The target was the delta subunit of DNA-directed RNA polymerase from Virgibacillus, a protein best known from Gram-positive bacteria, and the chain used here may be only one of its domains: MSLADYSKEQLQDMSMIEIANLILIDEKKAMDFRDIFEKVAEIKGYSENQKIEYMAQFYTDLNVNGHFMTLGSNMWGLKRWYPVEQIDEDITVTPKKKRRKRRKRLLKISMKLKKI

The starting binder was a 94-residue helical miniprotein: MDDEDKEIIRRIAKQIKRVIKKIKRNGNFDIEDFVDFIFSLMYMAGPNKEFVKHLKKYIYENFDKDEIEKFLELFAENSDEFIEEFLEFLEKFQ

Predicted starting complex, target first:
Amino acid sequence: MSLADYSKEQLQDMSMIEIANLILIDEKKAMDFRDIFEKVAEIKGYSENQKIEYMAQFYTDLNVNGHFMTLGSNMWGLKRWYPVEQIDEDITVTPKKKRRKRRKRLLKISMKLKKI
Amino acid sequence: MDDEDKEIIRRIAKQIKRVIKKIKRNGNFDIEDFVDFIFSLMYMAGPNKEFVKHLKKYIYENFDKDEIEKFLELFAENSDEFIEEFLEFLEKFQ
Repeated sequence: MSLADYSKEQLQDMSMIEIANLILIDEKKAMDFRDIFEKVAEIKGYSENQKIEYMAQFYTDLNVNGHFMTLGSNMWGLKRWYPVEQIDEDITVTPKKKRRKRRKRLLKISMKLKKI
Repeated sequence: MDDEDKEIIRRIAKQIKRVIKKIKRNGNFDIEDFVDFIFSLMYMAGPNKEFVKHLKKYIYENFDKDEIEKFLELFAENSDEFIEEFLEFLEKFQ
């Protein structure tokens, strides 16, 4: 199944992630997020003014869809291409911190931003 | 910054807030990829590629990953307050 199997009209009726699936199938390897989105935007005919919201939606859809995964450095592929590894604390870095002293942290971050 | 530039940044900030909220429920979150995504949005908002590159370099040179992550979490929870502070910062940066 490939992009070439569909008319332009059919592709324009597809969701962004359906088009991205076809793009990745044709590429046969992971692609940079921006390259995938630019191809989707070309097919959809998005104007520059439309790209902010559509790019944000596309990034969200890739993350929540379940059929896509990032390999790091904003490279994205089909999840089925890569074996899913079971993660536990013996193998990986444990996430930490949950607490925050919001007011003190806001001030500290604001001071760093104002250092310029 | 003129009012049009500020409105574009507010649109971007609103989208960043929405993305953070939706993705946090998904679990697997790569902060470096997300920051790259943020700067891609900023790049697309206008043609000032050098400003975006300079800002990206400054952020990574002055903040570690934990600080960036906590800023984004607070940003998602308190976006109106942080948007205006961030706009003040960007005005100084130009």

Picture the site as two connected surfaces. One was built from target helices carrying Phe33, Ile52, Met55, Ala56 and Tyr59, greasy and aromatic, with a polar edge at Asn63, Thr70, Ser73 and Asn74. The other was a long, very basic helix, Arg102 to Leu113, where Leu106 and Ile109 sat among arginines and lysines. Binder helices 1 and 2 covered the first surface, and helices 3 to 5 lay along the second. Every structure and every binding outcome described here came from a prediction model; nothing was measured in a laboratory.

In the first trial the substitution was D33N, in binder helix 2. The parent was the starting design, where Asp33 hydrogen-bonded to target Thr70 and to the backbone of Ser73 and Asn74. The substitution was predicted to improve binding, so it was carried forward. Asn33 now hydrogen-bonded to Tyr59 and Thr70 and lay against both. A likely reason is that a neutral polar side chain suited this uncharged, polar edge better than a full negative charge.

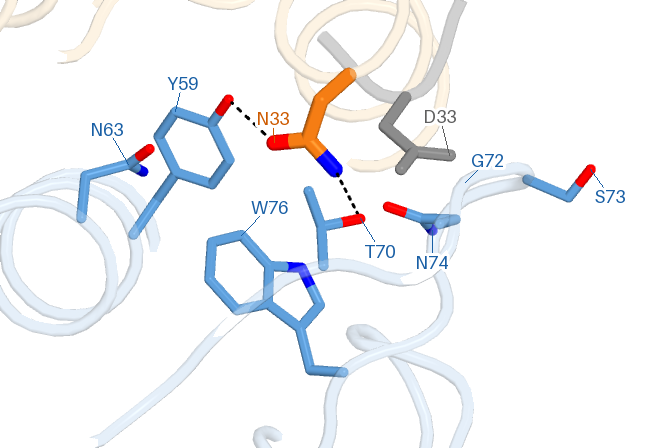
Close-up of D33N, with the old side chain in gray, the new one in orange and target residues including Tyr59, Thr70, Ser73 and Asn74 in blue. Each close-up shows one of several predicted models, with close polar atoms joined by dashes; the text follows the consensus of the predictions, so the two can differ.

The second trial combined R11E in helix 1 with A45V in helix 2. In the parent, Arg11 formed a salt bridge with target Glu53, hydrogen-bonded to Asn49 and touched Ile52; Ala45 also rested on Ile52. The pair was predicted to impair binding, and the parent stayed. Glu11 kept only its contact with Ile52, and Val45 still met the same isoleucine. The probable problem was charge, since a glutamate cannot pair with Glu53, although this trial alone could not separate the two substitutions.

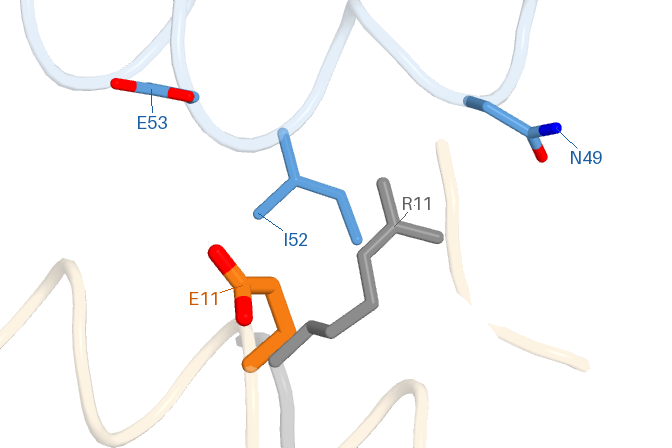
Close-up of R11E beside target residues Asn49, Ile52 and Glu53.

Next came N62G in helix 3 together with E88P in helix 5. Neither Asn62 nor Glu88 held a lasting target contact in the parent. The model saw essentially no change in binding, and the parent stayed. Gly62 made only a slight contact with target Lys112, and Pro88 made none. With so little at stake at the interface, a flat result was unsurprising.

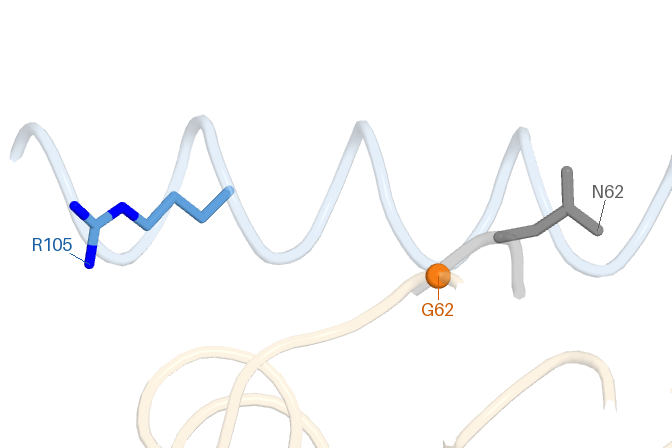
Close-up of N62G, with target residue Arg105 drawn.

The fourth trial was S40D, in helix 2. Ser40 had touched target Arg34 and hydrogen-bonded to Asn74. Modelled binding held level, so the parent was kept. Asp40 sat close to the binder's own Asp32, a like charge, while Asn33 swapped its hydrogen bond to Tyr59 for bonds to the backbone of Ser73 and Asn74. Perhaps the crowding of negative charge offset whatever an acid might have gained near Arg34.

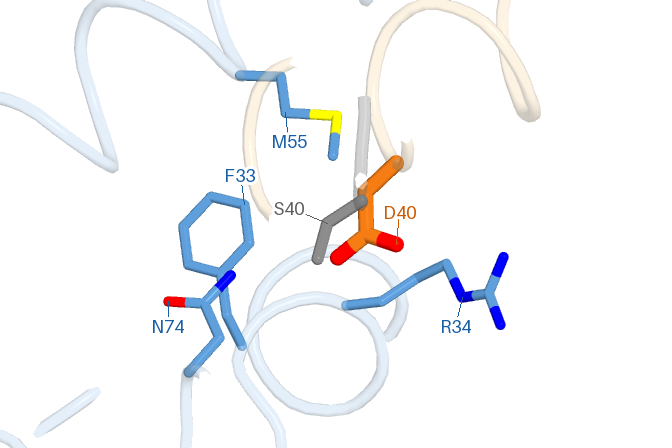
Close-up of S40D, near target residues Phe33, Arg34, Met55 and Asn74.

Then M44V, one helical turn further along. Met44 had reached target Arg34, Glu38 and Met55. The substitution was predicted to leave binding about where it was, and the parent stayed. Val44 still touched Arg34 and Met55 but no longer Glu38. The shorter side chain was still hydrophobic, which may be why little was lost.

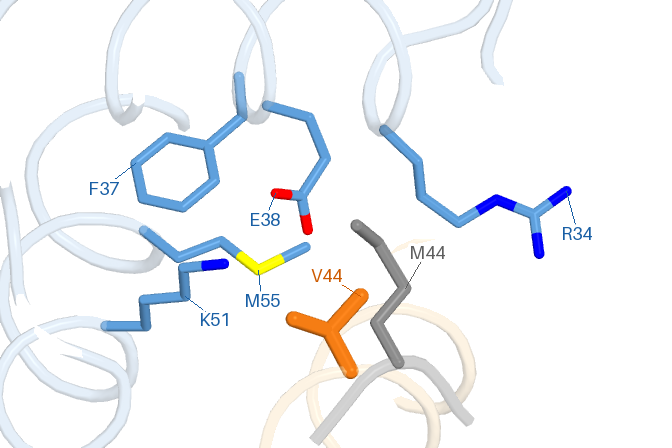
Close-up of M44V, with target residues Arg34, Phe37, Glu38, Lys51 and Met55.

The sixth trial paired N26S, at the end of helix 1, with E67L in helix 4. Asn26 had lain against target Val64, and Glu67 against Arg105. The pair made no real difference to predicted binding, and the parent was retained. Ser26 kept Val64 and added a hydrogen bond to the backbone of Asn63; Leu67 turned to Ile109 and Lys112. Elsewhere, Arg11 lost its contact with Ile52 and Val19 its contact with Tyr59, so gains and losses may simply have balanced.

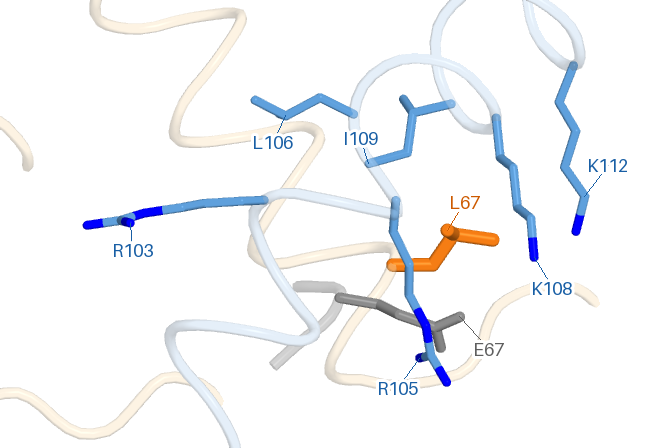
Close-up of E67L on the basic helix, with target residues including Arg105, Ile109 and Lys112.

Now a residue away from the target: F82S, in helix 5. Phe82 had no lasting target contact in the parent. By the model, the substituted binder was far less likely to bind, and the parent stayed. Ser82 touched nothing on the target either, yet the whole pose shifted, and Arg11 lost its hydrogen bonds to Asn49. The inference is that Phe82 helped hold the binder's own helices together, a job for which a small polar serine is poorly suited.

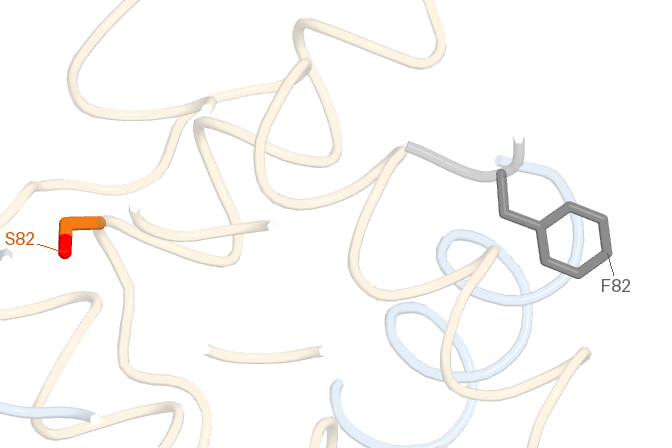
Close-up of F82S, with the old binder laid onto the new pose and no target residue near enough to draw.

The eighth trial joined N33Q with F71N. Asn33 hydrogen-bonded to target Tyr59 and Thr70, and Phe71, in helix 4, rested on Leu106. Predicted binding was much the same, and the parent was kept. Gln33 hydrogen-bonded to Tyr59 and Asn63 and also reached Trp76, while Asn71 touched Ile109. Glutamine is as neutral and polar as asparagine, which fits the result at 33; why losing an aromatic ring at 71 cost nothing, the contacts did not explain.

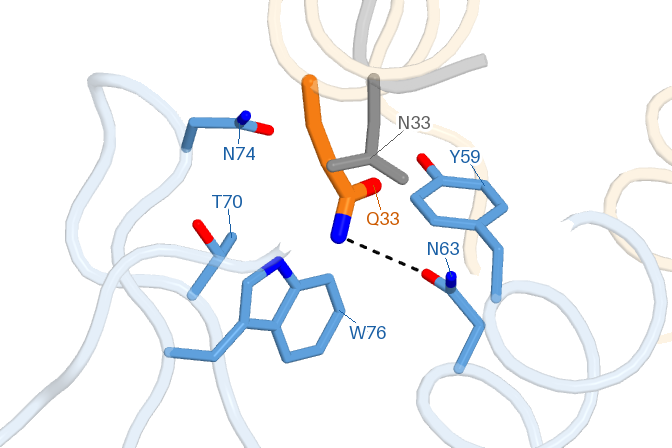
Close-up of N33Q, with target residues Tyr59, Asn63, Thr70, Asn74 and Trp76.

In the ninth trial, V19F changed the middle of helix 1. Val19 had sat against target Ala56 and Tyr59. The modelled interaction became far weaker, and the parent stayed. The model could not place Phe19 with confidence, so there were no new contacts to read. Size is the natural suspect: a phenylalanine is much bulkier than a valine, and there may have been no room for it.

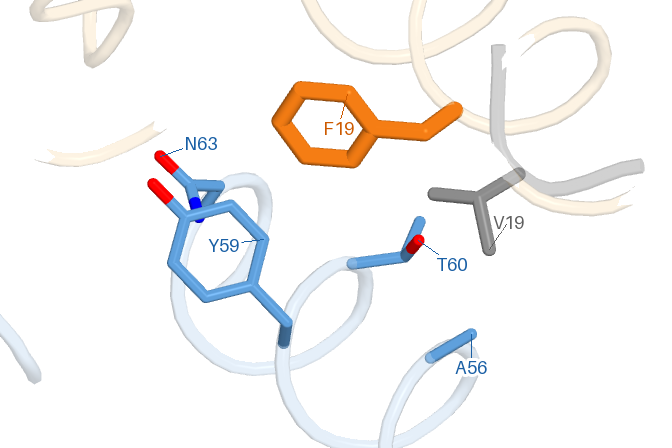
Close-up of V19F, near target residues Ala56, Tyr59, Thr60 and Asn63.

A45V came back in the tenth trial, this time with E67L. Ala45 had touched target Ile52, and Glu67 had lain along Arg105. The model gave this pair roughly the parent's binding, so the parent was kept. Val45 met Lys51 and Ile52, and Leu67 met Arg105 and Ile109. Since A45V was tolerated here, R11E looked the likelier cause of the loss in the second trial, though the partners differed.

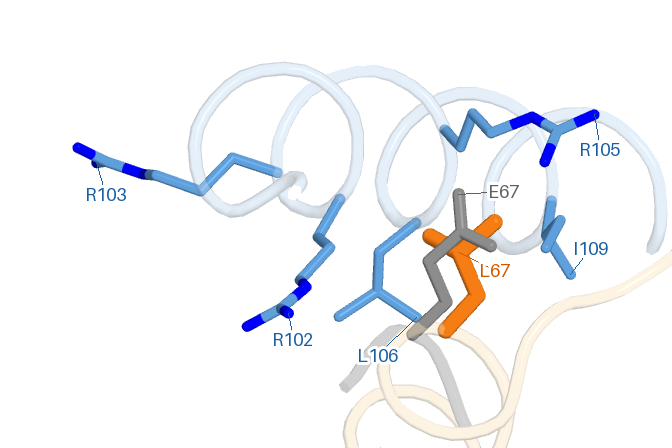
Close-up of E67L, with target residues Arg102, Arg103, Arg105, Leu106 and Ile109.

The eleventh trial put F37G in helix 2 alongside K70M in helix 4. Phe37 had been in contact with target Phe33, Ala56 and Tyr59, and Lys70 with Leu106. Binding was predicted to be badly impaired, and the parent stayed. Neither new residue could be placed reliably. Glycine has no side chain to fill the space of an aromatic ring, so F37G is the likelier culprit, but the pair was never split.

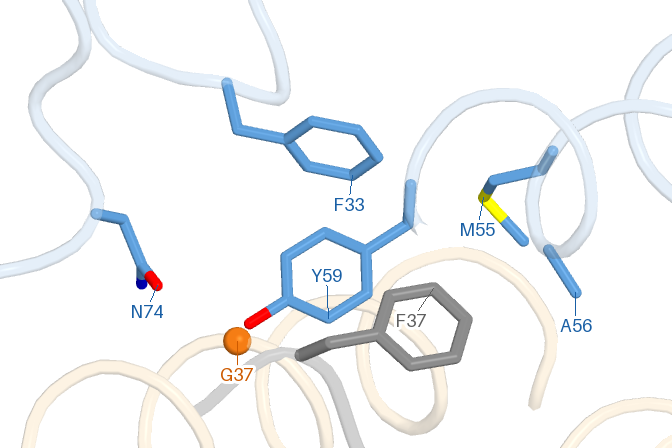
Close-up of F37G, with target residues Phe33, Met55, Ala56, Tyr59 and Asn74.

Position 70 returned in the twelfth trial, as K70E, together with I23L in helix 1. Ile23 had touched target Tyr59 and Asn63, and Lys70 still rested on Leu106. The pair was predicted to improve binding, and both substitutions were carried into a new parent. Leu23 added Thr60 to its contacts; Glu70 touched Arg102 as well as Leu106. Taking a positive charge away from a strongly basic helix probably helped, but the credit belongs to the pair.

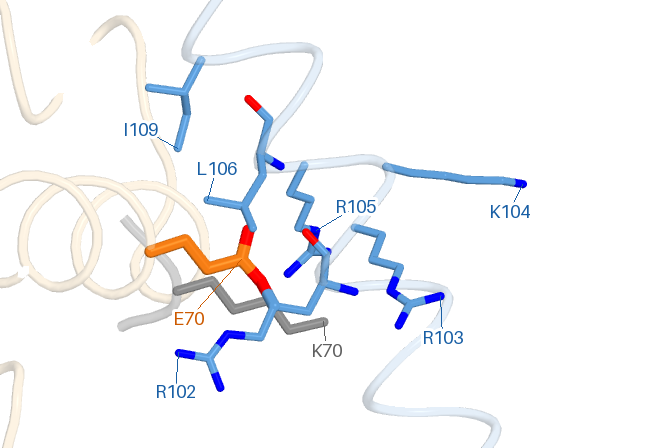
Close-up of K70E on the basic helix, with target residues including Arg102, Arg105, Leu106 and Ile109.

Against that parent came G27D, in the loop after helix 1. Gly27 had made no lasting target contact. Predicted binding barely moved, and the parent stayed. Asp27 touched nothing on the target; nearby, Asn28 lost Asn63, while Asn33 gained Trp76 and Phe37 gained Met55. A residue facing away from the target offers little to win or lose.

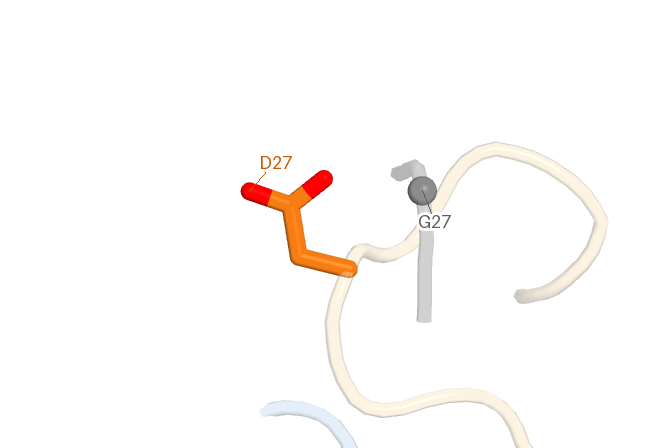
Close-up of G27D, with the old binder laid onto the new pose and no target residue near enough to draw.

The fourteenth trial was E73D, in helix 4. Glu73 had formed a salt bridge with target Arg102. The model called binding about equal, and the parent was kept. Asp73, one carbon shorter, no longer held Arg102, and Glu70 let go of it too. Why losing these contacts did not weaken the prediction is not clear from the structure.

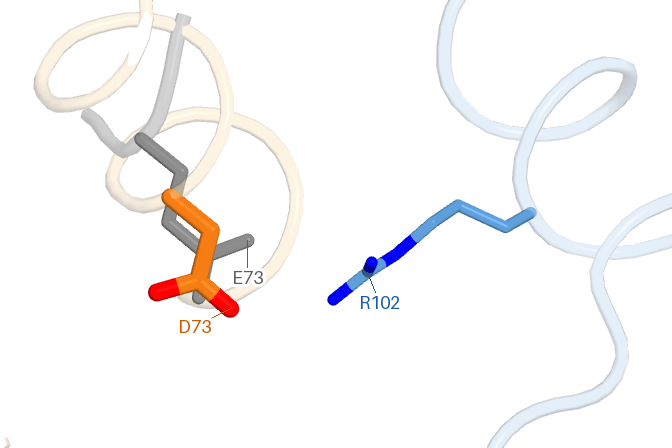
Close-up of E73D, with target residue Arg102.

Position 33 was revisited with N33Y. In this parent Asn33 hydrogen-bonded to target Tyr59 and also touched Thr70. The substitution was predicted to be neutral, and the parent stayed. Tyr33 lay against Thr70 and Gly72, and its backbone hydrogen-bonded to Tyr59, a bond that Phe34's backbone gave up. Tyrosine is uncharged and can still hydrogen-bond, which may be why this edge accepted it.

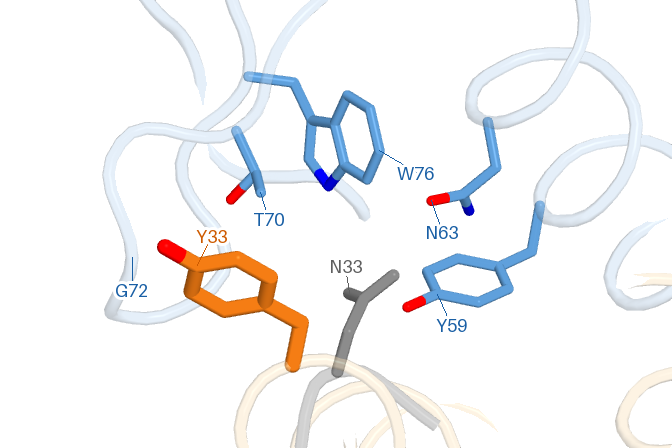
Close-up of N33Y, with target residues Tyr59, Asn63, Thr70, Gly72 and Trp76.

Next, E70I. Glu70 had lain against target Arg102 and Leu106. Predicted binding was not noticeably altered, and the parent was kept. Ile70 touched the same two residues. A greasy side chain can use Leu106, which may have made up for the lost negative charge.

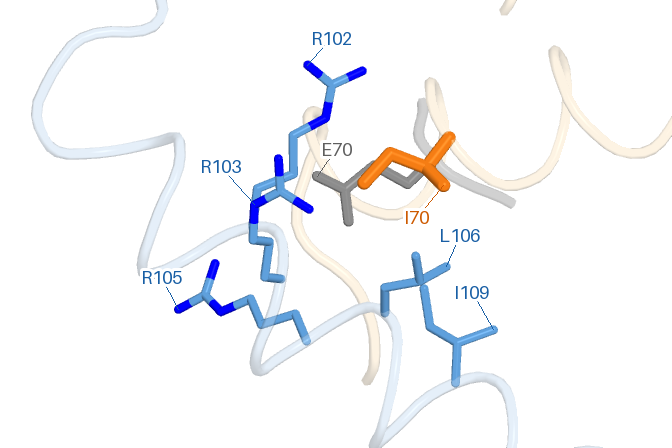
Close-up of E70I, with target residues Arg102, Arg103, Arg105, Leu106 and Ile109.

E70V followed at the same position, against the same parent and the same contacts with Arg102 and Leu106. Here too the model found no meaningful difference, and the parent stayed. Val70 kept both contacts. Like isoleucine, it is hydrophobic and brings no positive charge to the basic helix.

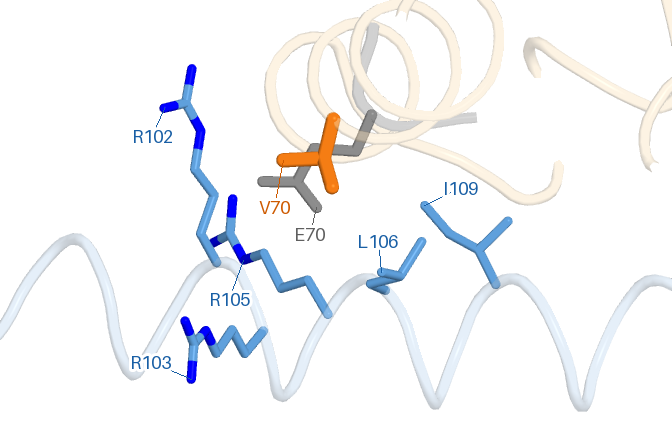
Close-up of E70V, with target residues Arg102, Arg103, Arg105, Leu106 and Ile109.

That left the parent from the twelfth trial as the best design, carrying D33N, I23L and K70E, and predicted to bind far better than the starting binder: MDDEDKEIIRRIAKQIKRVIKKLKRNGNFDIENFVDFIFSLMYMAGPNKEFVKHLKKYIYENFDKDEIEEFLELFAENSDEFIEEFLEFLEKFQ

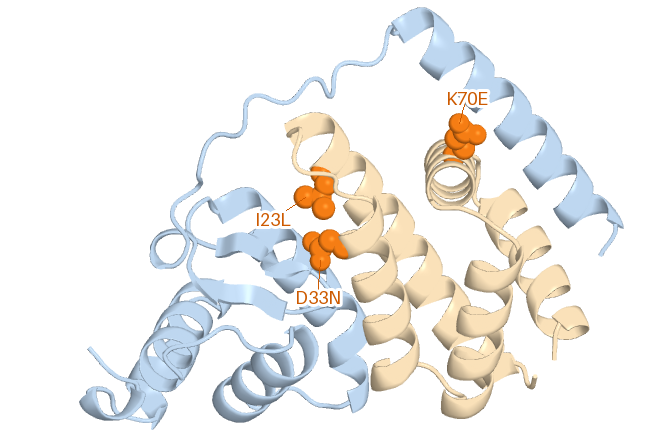
The whole final complex, with the target in pale blue, the binder in pale orange and the side chains that differ from the start as orange spheres.

So what does this target want from a binder? The predictions favor a snug, greasy core on the first surface. Position 37 seems to need its aromatic ring against Phe33, Ala56 and Tyr59, though its loss was tested only alongside K70M. Position 19 wants something of valine's size, and phenylalanine is to be avoided. Leucine at 23 is a reasonable choice, with its benefit shared with K70E. Positions 44 and 45 tolerated valine, the latter judged only in pairs.

At the rim, position 11 appears to want a positive charge facing Glu53, and an acid there is best avoided. Position 33 favors a neutral polar side chain: asparagine beat aspartate, while glutamine, tested with F71N, and tyrosine did no better than asparagine.

Along the basic helix, the predictions favor leaving lysine out of position 70; glutamate, isoleucine and valine all served about equally once Leu23 was in place. Acids at 67 and 73 make sensible partners for Lys108 and Arg102, but neither looked essential. Finally, protect the binder's own packing: Phe82 never touched the target, yet replacing it with serine was among the most damaging changes the model saw.